Antibody substitutions against a bacterial GGDEF domain-containing protein

The site on this bacterial GGDEF domain-containing protein posed a mixed chemical problem. Acidic and basic side chains lay among aromatic and aliphatic ones, so an antibody Fv had to cover nonpolar surface while making up for the water it stripped from charged groups. All structures and outcomes here were computed, and none was tested experimentally.

Target sequence: MVTGDQLLKEIGGRLTGLLRQNDTVARLGGDEFVVLLSEIGKMDNAGEVAKKIIKAIAEPFVYTGHRINSSTSIGIAMYPEDGEDTEKMLKNADAAMYYAKSQGRSNYQFFANVQEI

Starting Fv: VH: DVQLQESGPSLVKPSQTLSLTCSVTGDSISNDDWSWIRKFPGNRLEYMGYVLQSGSAYYNPSLKSRISITRDTSKNQYYLDLNSVTTEDTATYYCANFLLDYWGQGTLVTVSA VL: DIVLTQSPATLSVTPGNSVSLSCRASQSVVKLLHWYQQKSHESPRLLIKFVKKLESGIPSRFSGSGSGTDFTLSINSVETEDFGMYFCQQWFLRLATFGGGTKLEIK

Predicted complex (target, then binder):
């Protein structure tokens, strides 16, 4: 039997496999994860990582002969433009994630996109 | 296209568990996240929580450990359980998708001795 | 929690006139603010999402404006079908909250 807990462990493994030594993955609860990308330099690089994550999460998960498909929506906040502390950054990334869900899911949005609505 | 319908008892006694079902047609519940909302007498709306595609749920802190939202993708249904009800839980209960653009018709649940 | 305060609580209007309904948030919700209509014995109906984006099938006499903490729903030339309750709703900080509502009624 596949449980939500086993799906979440698989997702965590896929995220960790995509990241560099100085990047961090944390689970906030439910099926929500936070990824901290250190030293990415440019906004375009954050978008490229988001695309890779979306693709990796979309890969089917097979457990005990059952095929499970999943998807993700990603909100991106850029330091320091979208917040100067962790709390503000997380709030703004969460707002962008909500907007991404509203735009058809399986995509990413920067917080700047929410401000430009 | 997508339709939601609440079902369950209309009367529940204090201290019991209120259990409701939302039946979804026109799409698979595995394609979205799903919410419960209630409207009290006097027209106040309260967002109760949602269940994610993963089966994990998030709840309004005001309901804390009294609430459980679960789903059964094979029946295309999701559920609300609210424990230890009081007369203050009398409300019209709605199911809806996560973004609240599809709503059920609502079911009135009265909590009375 | 983010509190949404709607004013006025009741608005009486003669059909054909225009009205504006106010929603004020206790802290910024950026543009994550939506408007719903609820008529007697009906479920809420989404009118406008993200401040100003009119939902499909909603008449163009409805419009929204604002950002941050102050938001307005406007109805040009109110029609008899528009009477009912109007709610604003936000989704910032992961917890949706609703305003207390404005009752739009015939004068």
């Amino acid at each position: 039997m596949v449980t939500g807990d086993q799906l979440l462990k698989e997702i965590g493994g896929r995220l960790t496999g995509l990241l560099r030594q100085n990047d961090t993955v944390a689970r906030l609860g439910g099926d929500e994860f936070v990824v901290l990308l250190s030293e990415i330099g440019k906004m375009d690089n954050a978008g490229e990582v988001a695309k890779k994550i979306i693709k990796a999460i979309a890969e089917p998960f097979v457990y005990t002969g059952h095929r499970i498909n999943s998807s993700t929506s990603i909100g991106i906040a850029m330091y320091p433009e979208d917040g100067e502390d962790t709390e503000k950054m997380l709030k703004n990334a969460d707002a962008a994630m909500y907007y991404a869900k509203s735009q058809g899911r399986s995509n990413y949005q920067f917080f700047a996109n929410v401000q430009e609505i | 296209d997508v339709q939601l319908q609440e079902s369950g008892p209309s009367l529940v006694k204090p201290s019991q568990t209120l259990s409701l079902t939302c039946s979804v047609t026109g799409d698979s519940i595995s394609n979205d996240d799903w919410s419960w909302i209630r409207k009290f007498p006097g027209n106040r709306l309260e967002y109760m929580g949602y269940v994610l595609q993963s089966g994990s749920a998030y709840y309004n802190p005001s309901l804390k450990s009294r609430i459980s939202i679960t789903r059964d993708t094979s029946k295309n249904q999701y559920y609300l359980d609210l424990n230890s009800v009081t007369t203050e839980d009398t409300a019209t209960y709605y199911c809806a998708n996560f973004l609240l653009d599809y709503w059920g018709q609502g079911t009135l649940v009265t909590v009375s001795a | 929690d983010i509190v949404l305060t709607q004013s006025p609580a009741t608005l009486s209007v003669t059909p054909g006139n225009s009205v504006s309904l106010s929603c004020r948030a206790s802290q910024s919700v950026v543009k994550l603010l939506h408007w719903y209509q609820q008529k007697s014995h009906e479920s809420p109906r989404l009118l406008i999402k993200f401040v100003k984006k009119l939902e499909s099938g909603i008449p163009s006499r409805f419009s929204g404006s604002g950002s941050g903490t102050d938001f307005t729903l406007s109805i040009n030339s109110v029609e008899t079908e528009d009477f009912g309750m109007y709610f604003c709703q936000q989704w910032f900080l992961r917890l949706a909250t609703f305003g207390g509502g404005t009752k739009l009624e015939i004068k």

Binder residues are marked HC (heavy chain) or LC (light chain), and unmarked residues belong to the target. Numbering runs sequentially along each chain and follows no antibody scheme. Each design was built on the working design, the best one up to that point.

Design 1 tried HC N31D, LC K53F and LC L93Q; predicted binding held about steady. LC Phe53 lay against Ile117, which the lysine had only grazed, and HC Asp31 made a backbone hydrogen bond with Arg105. Packing on Lys91 was lost, as was the salt bridge from HC Asp33 to Arg105. Gains and losses may have cancelled, and the starting Fv remained the working design.

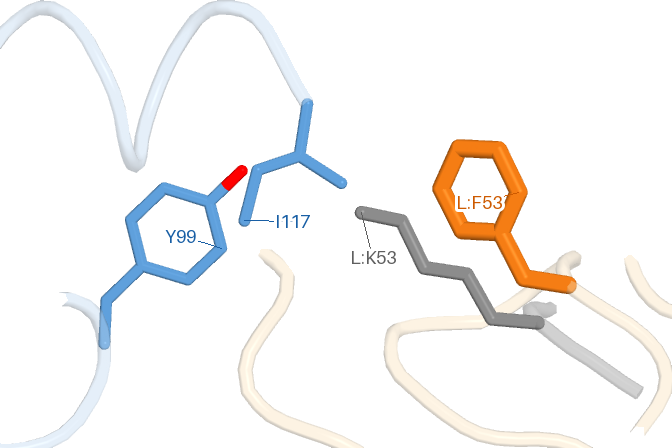
LC K53F, with the old side chain gray, the new one orange, and target Tyr99 and Ile117 blue. Each close-up shows one of several predicted models, with close polar atoms joined by dashes; the text goes by what most predictions agree on, which may be fewer bonds.

When design 2 carried HC F98Y, HC L99E and LC R94L, its predicted affinity fell sharply. No reliable pose emerged. Previously, HC Phe98 and HC Leu99 had packed on target Tyr98, while LC Arg94 paired with Glu32 and Asp94. Adding a charge to the nonpolar patch and removing one from beside the acids could both have been costly.

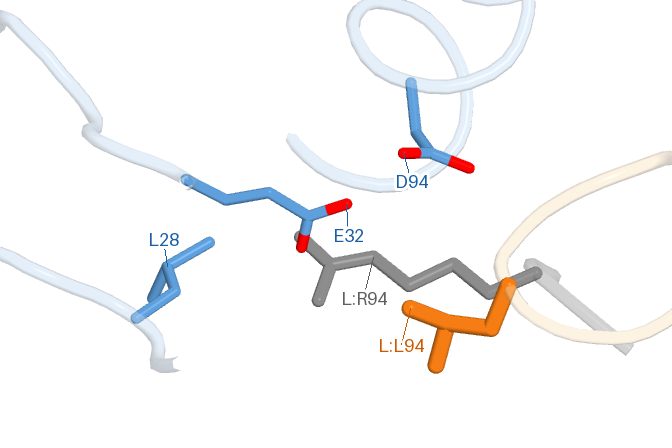
LC R94L near target Leu28, Glu32 and Asp94, with the variant laid onto the earlier design's pose.

The effect of HC F98V and LC K31V in design 3 was to reduce modelled binding greatly. This complex could not be placed with confidence either. Valine probably lacked the reach to replace the phenylalanine against Tyr98 and Lys101, and its side chain could not reproduce the lysine's hydrogen bonds to the backbone of Gln115 and Ile117.

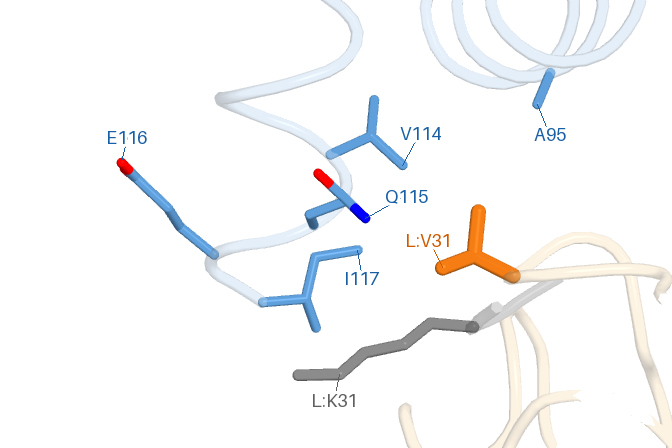
LC K31V beside target Val114, Gln115 and Ile117.

For design 4, with HC L52T and LC L32I, the computed verdict was stabilizing for binding. HC Thr52 kept the leucine's packing on Asp31 and added a hydrogen bond, a natural role for a hydroxyl beside a carboxylate. HC Tyr58 gained hydrogen bonds to the backbone of Gly29 and Asp31. LC Ile32 still met Ala95 and Tyr98 but lost Val114, and LC Arg94 lost its bridge to Asp94. Better polar pairing with the Asp31 loop plausibly outweighed these losses. Both substitutions entered the working design.

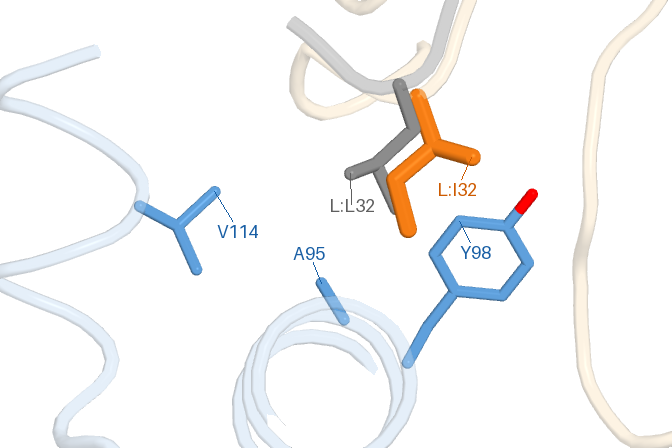
LC L32I with target Ala95, Tyr98 and Val114.

With HC Q53T, HC S56V, HC Y58H and LC I32L, design 5 was predicted to be about as tightly bound. HC His58 hydrogen-bonded to Asp31 but lacked the tyrosine's bonds to the target backbone, and HC Thr53 lost the glutamine's bond to Arg105. In possible compensation, LC Leu32 regained Val114 and the bridge to Asp94 returned. Nothing was carried forward.

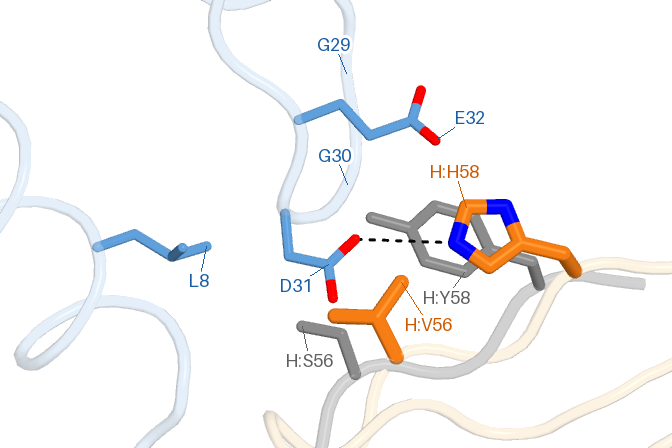
HC Y58H and HC S56V near target Gly29, Gly30, Asp31 and Glu32.

Design 6, with HC F98A, HC L99Y and LC R94M, was expected to bind far less avidly than the working design. HC Ala98 no longer reached Tyr98 or Lys101, although HC Tyr99 touched both. LC Met94 rested against Glu32 without balancing its charge, and Arg105 lost both salt bridges. The missing ring and the lost ion pairs were each plausible causes.

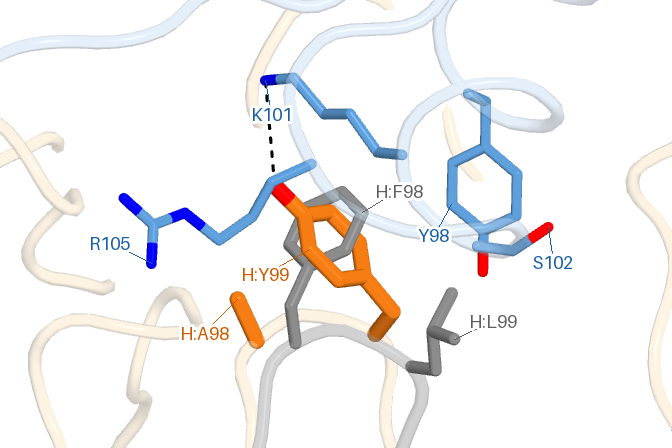
HC L99Y and HC F98A with target Tyr98, Lys101, Ser102 and Arg105.

Design 7 tried HC F98R and LC S28R; predicted binding dropped. HC Arg98 found a salt bridge with Glu32, but gave up packing on Tyr98 and brought a positive charge close to Lys101. LC Arg28 added a backbone hydrogen bond with Lys91. The new polar contacts apparently did not repay the repulsion and the lost aromatic packing.

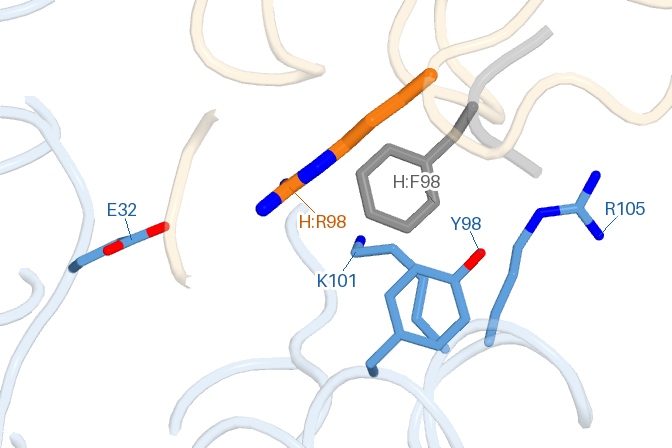
HC F98R among target Glu32, Tyr98 and Lys101.

When design 8 carried LC W91F and LC R94W, its computed affinity fell. LC Phe91 still lay against Tyr98, with a smaller ring. LC Trp94 replaced the salt bridge to Glu32 with a hydrogen bond and packing, perhaps a poorer match for a carboxylate. Some HC polar contacts with Arg105 and Asp31 also disappeared.

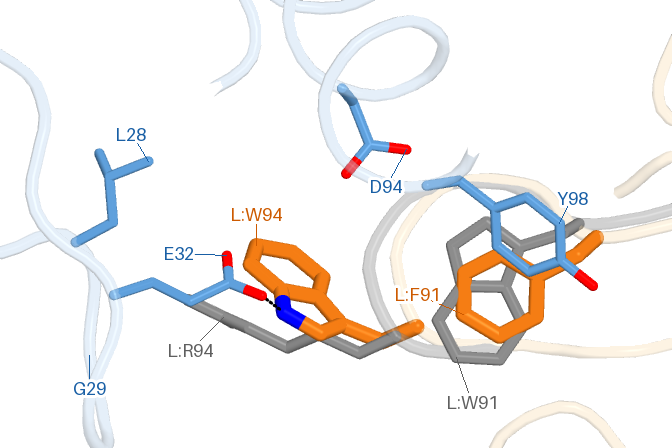
LC R94W and LC W91F with target Glu32, Asp94 and Tyr98.

In design 9, HC Y58F, HC F98W, LC S28D and LC F92Y together reduced modelled binding. Without a hydroxyl, HC Phe58 merely rested on Gly29 and Gly30, and the tyrosine's hydrogen bonds were gone. HC Trp98 and LC Tyr92 kept their predecessors' partners, while LC Asp28 gained a backbone hydrogen bond with Lys91. The hydroxyl was a likely loss, though its effect was not isolated.

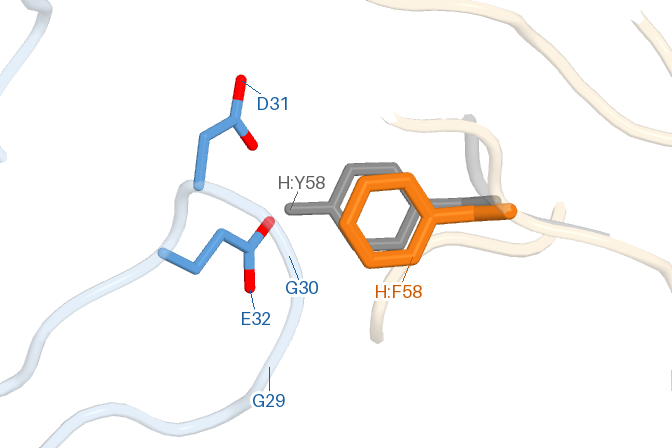
HC Y58F beside target Gly29, Gly30, Asp31 and Glu32.

For design 10, with HC Q53I, HC S54R and LC L95T, the prediction was a more stable complex. Where serine had hydrogen-bonded to Asp31, HC Arg54 formed a salt bridge, lay against Leu7 and bonded to the backbone of Ser71. Its long chain and charged tip seemed to suit this mixed surface. HC Ile53 traded a bond to Arg105 for packing on Ser71, and LC Thr95 had no persistent target contact. All three joined the working design.

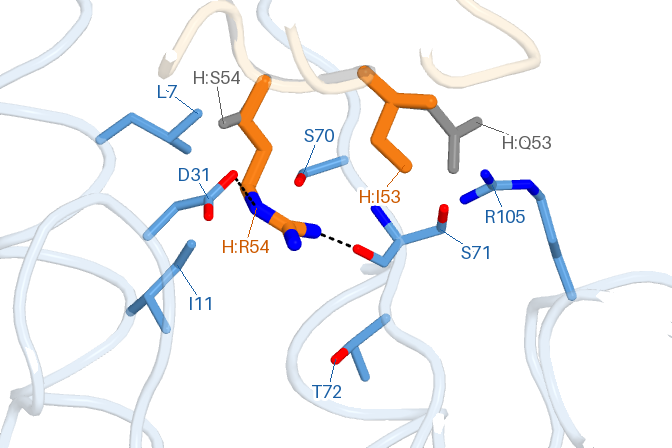
HC S54R and HC Q53I with target Leu7, Asp31, Ser71 and Arg105.

With HC R54Y and LC I32F, design 11 was modelled as much more loosely bound. HC Tyr54 kept the Ser71 bond and extended its packing to Leu8, Ile11 and Ser70, but could not pair with the charge of Asp31. LC Phe32 reached Val114, while LC Leu93 lost its hold on Asp94. Extra nonpolar contact apparently could not replace the polar interactions given up.

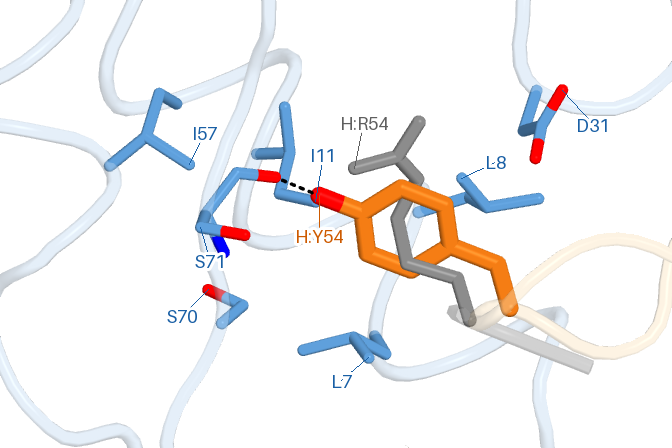
HC R54Y among target Leu7, Leu8, Ile11, Asp31 and Ser71.

Design 12, with HC R54L and LC S28W, was expected to bind less avidly than the working design. HC Leu54 preserved packing on Leu7 and Asp31 but lost the salt bridge and the Ser71 bond. LC Trp28 gained a backbone hydrogen bond with Lys91. The result again suggested that the arginine's charged tip mattered.

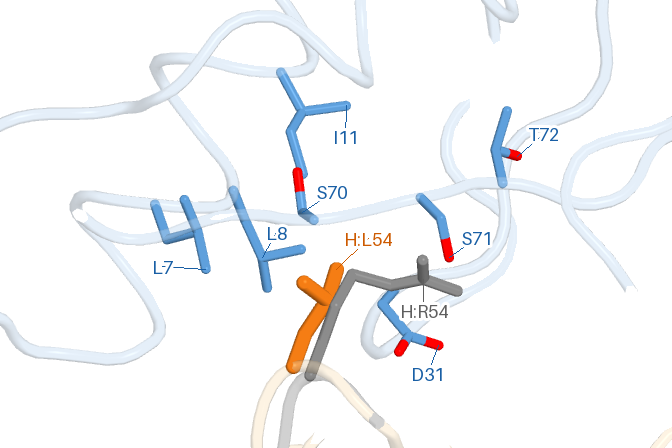
HC R54L near target Leu7, Asp31 and Ser71.

Design 13 tried LC S28T and LC F92A; computed binding stayed about level. LC Thr28 only brushed Lys91, as the serine had. LC Ala92 gave up the phenylalanine's packing on Lys91 and scarcely reached Asp94, so that ring appeared dispensable. The working design was unchanged.

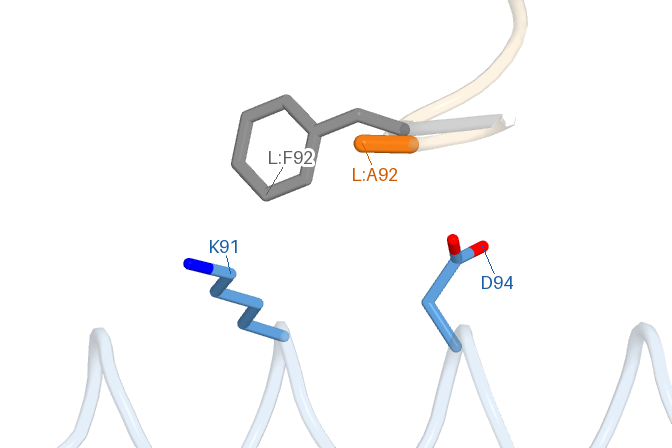
LC F92A with target Lys91 and Asp94.

When design 14 carried HC F98W and LC K31N, its predicted affinity fell steeply. HC Trp98 still covered Tyr98 and Lys101. The shorter LC Asn31 lost the lysine's bonds to the backbone of Gln115 and Ile117 and most of its contact with Val114, although LC Lys52 picked up a bond to Ile117. Losing the lysine was the more visible change, but the bulkier tryptophan, also present in design 9, may have shared the blame.

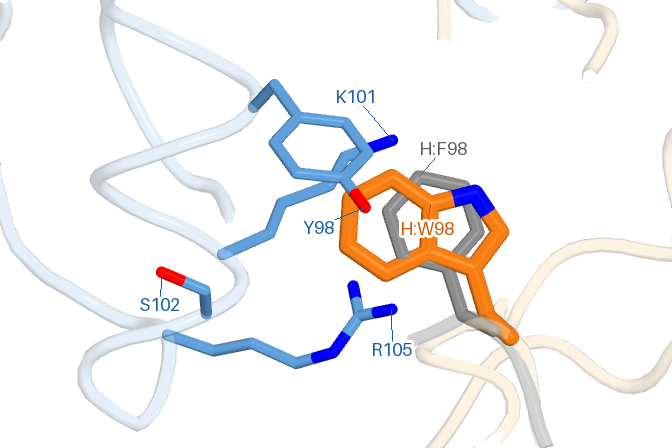
HC F98W beside target Tyr98, Lys101 and Ser102.

The effect of HC S30T, HC S56F, LC F92A and LC L93P in design 15 was to improve modelled binding. HC Ser56 had touched only Asp31, whereas HC Phe56 also covered Gly4, Leu8 and Gly30. Glycines leave room for a ring to approach the backbone, which made this a plausible source of the gain. LC Pro93 stayed against Asp94 but, lacking an amide hydrogen, lost the backbone bond to it, while LC Trp91 gained a hydrogen bond to that aspartate. HC Thr30 and LC Ala92 made little or no contact. All four were carried forward.

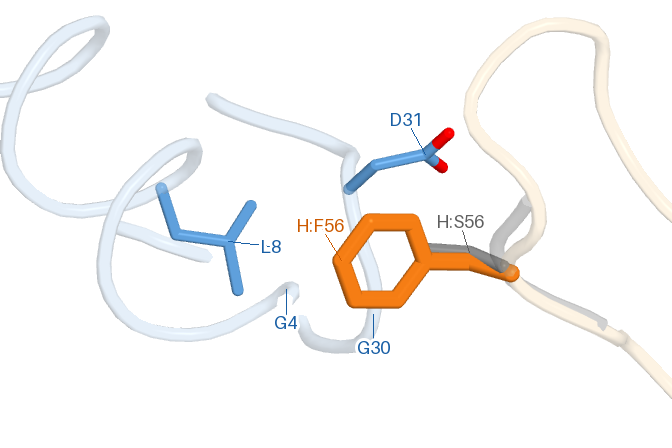
HC S56F with target Gly4, Leu8, Gly30 and Asp31.

For design 16, with HC D33Y and LC F50D, the computed verdict was strongly destabilizing. No trustworthy pose was obtained, leaving only the old contacts to reason from. HC Asp33 had bridged Lys101 and Arg105, and LC Phe50 had lain against Tyr98, Tyr99, Ser102 and Ile117. Removing an acid from a basic patch and adding one to a largely nonpolar patch were both probable mismatches.

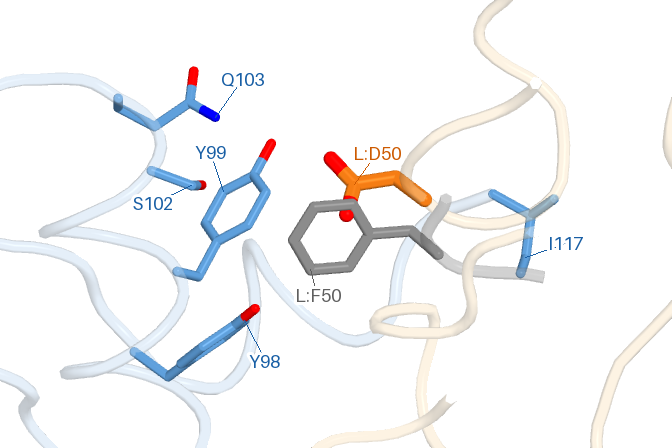
LC F50D near target Tyr98, Tyr99, Ser102 and Ile117.

With HC D32Q, HC I53D, HC L99Y and LC R94I, design 17 was predicted to be more loosely bound. Arg105 lost both original salt bridges and gained one from HC Asp53, which also sat near the like charge of Asp31. HC Tyr99 left target Tyr98 and bonded to the backbone of Lys101 and Ser102. LC Ile94 lost the arginine's contacts with Leu28 and Glu32. Poorer charge matching overall was a reasonable explanation.

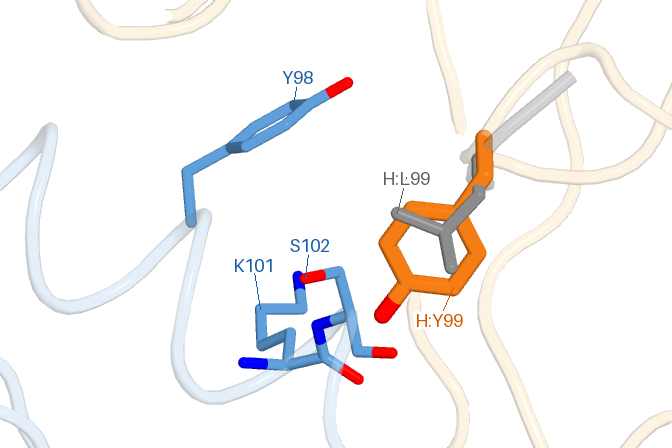
HC L99Y with target Tyr98, Lys101 and Ser102.

Design 18, with HC D32G and HC L99M, was expected to bind about as well as the working design. HC Met99 kept the leucine's packing on Tyr98 and Ser102 and added Lys101. HC Gly32 made no lasting contact, and both salt bridges to Arg105 vanished. Either those bridges were worth little or the added packing offset their loss. Neither substitution was kept.

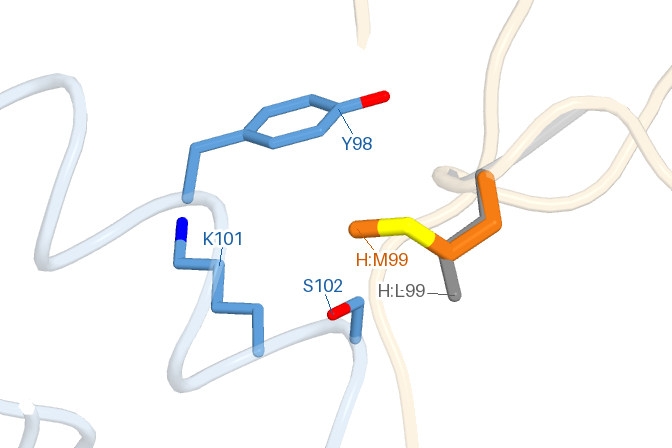
HC L99M beside target Tyr98, Lys101 and Ser102.

The best overall was design 15, which had a confidently modelled interface and was predicted to bind far better than the starting Fv. It carried HC S30T, L52T, Q53I, S54R and S56F, together with LC L32I, F92A, L93P and L95T.

Final Fv: VH: DVQLQESGPSLVKPSQTLSLTCSVTGDSITNDDWSWIRKFPGNRLEYMGYVTIRGFAYYNPSLKSRISITRDTSKNQYYLDLNSVTTEDTATYYCANFLLDYWGQGTLVTVSA VL: DIVLTQSPATLSVTPGNSVSLSCRASQSVVKILHWYQQKSHESPRLLIKFVKKLESGIPSRFSGSGSGTDFTLSINSVETEDFGMYFCQQWAPRTATFGGGTKLEIK

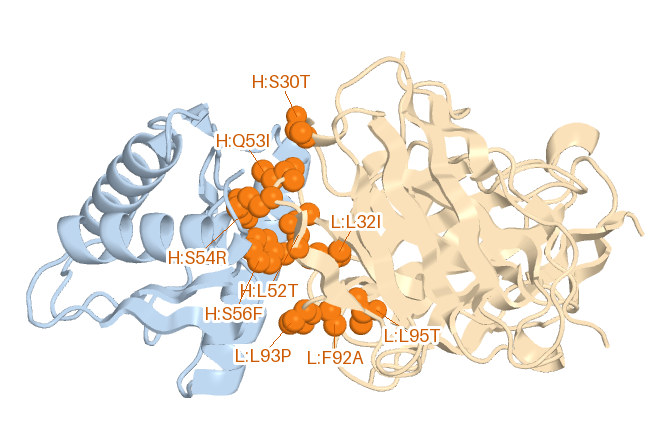
The whole final complex, with the target pale blue, the binder pale orange and side chains that differ from the start as orange spheres.

The predictions favored polar partners around target Asp31: hydroxyls at HC Thr52 and HC Tyr58 and a long cation at HC Arg54, with the ring of HC Phe56 covering the nearby glycines and Leu8. Around target Tyr98 they favored nonpolar packing, with aromatics at HC Phe98, LC Phe50 and LC Trp91, leucine or methionine at HC 99, and isoleucine or leucine at LC 32. The favored designs also kept LC Arg94 against Glu32, HC Asp33 against Lys101, and LC Lys31 reaching the target's C-terminal backbone. Because substitutions came in groups, each of these assignments remained an inference.

The salt bridges to Arg105 and the ring at LC 92 appeared negotiable. The changes to avoid were replacing HC Phe98, putting charge into the packing around target Tyr98, and removing the charge of HC Arg54, HC Asp33, LC Lys31 or LC Arg94. Every design that did one of these was predicted to bind more weakly, even when it gained contacts elsewhere.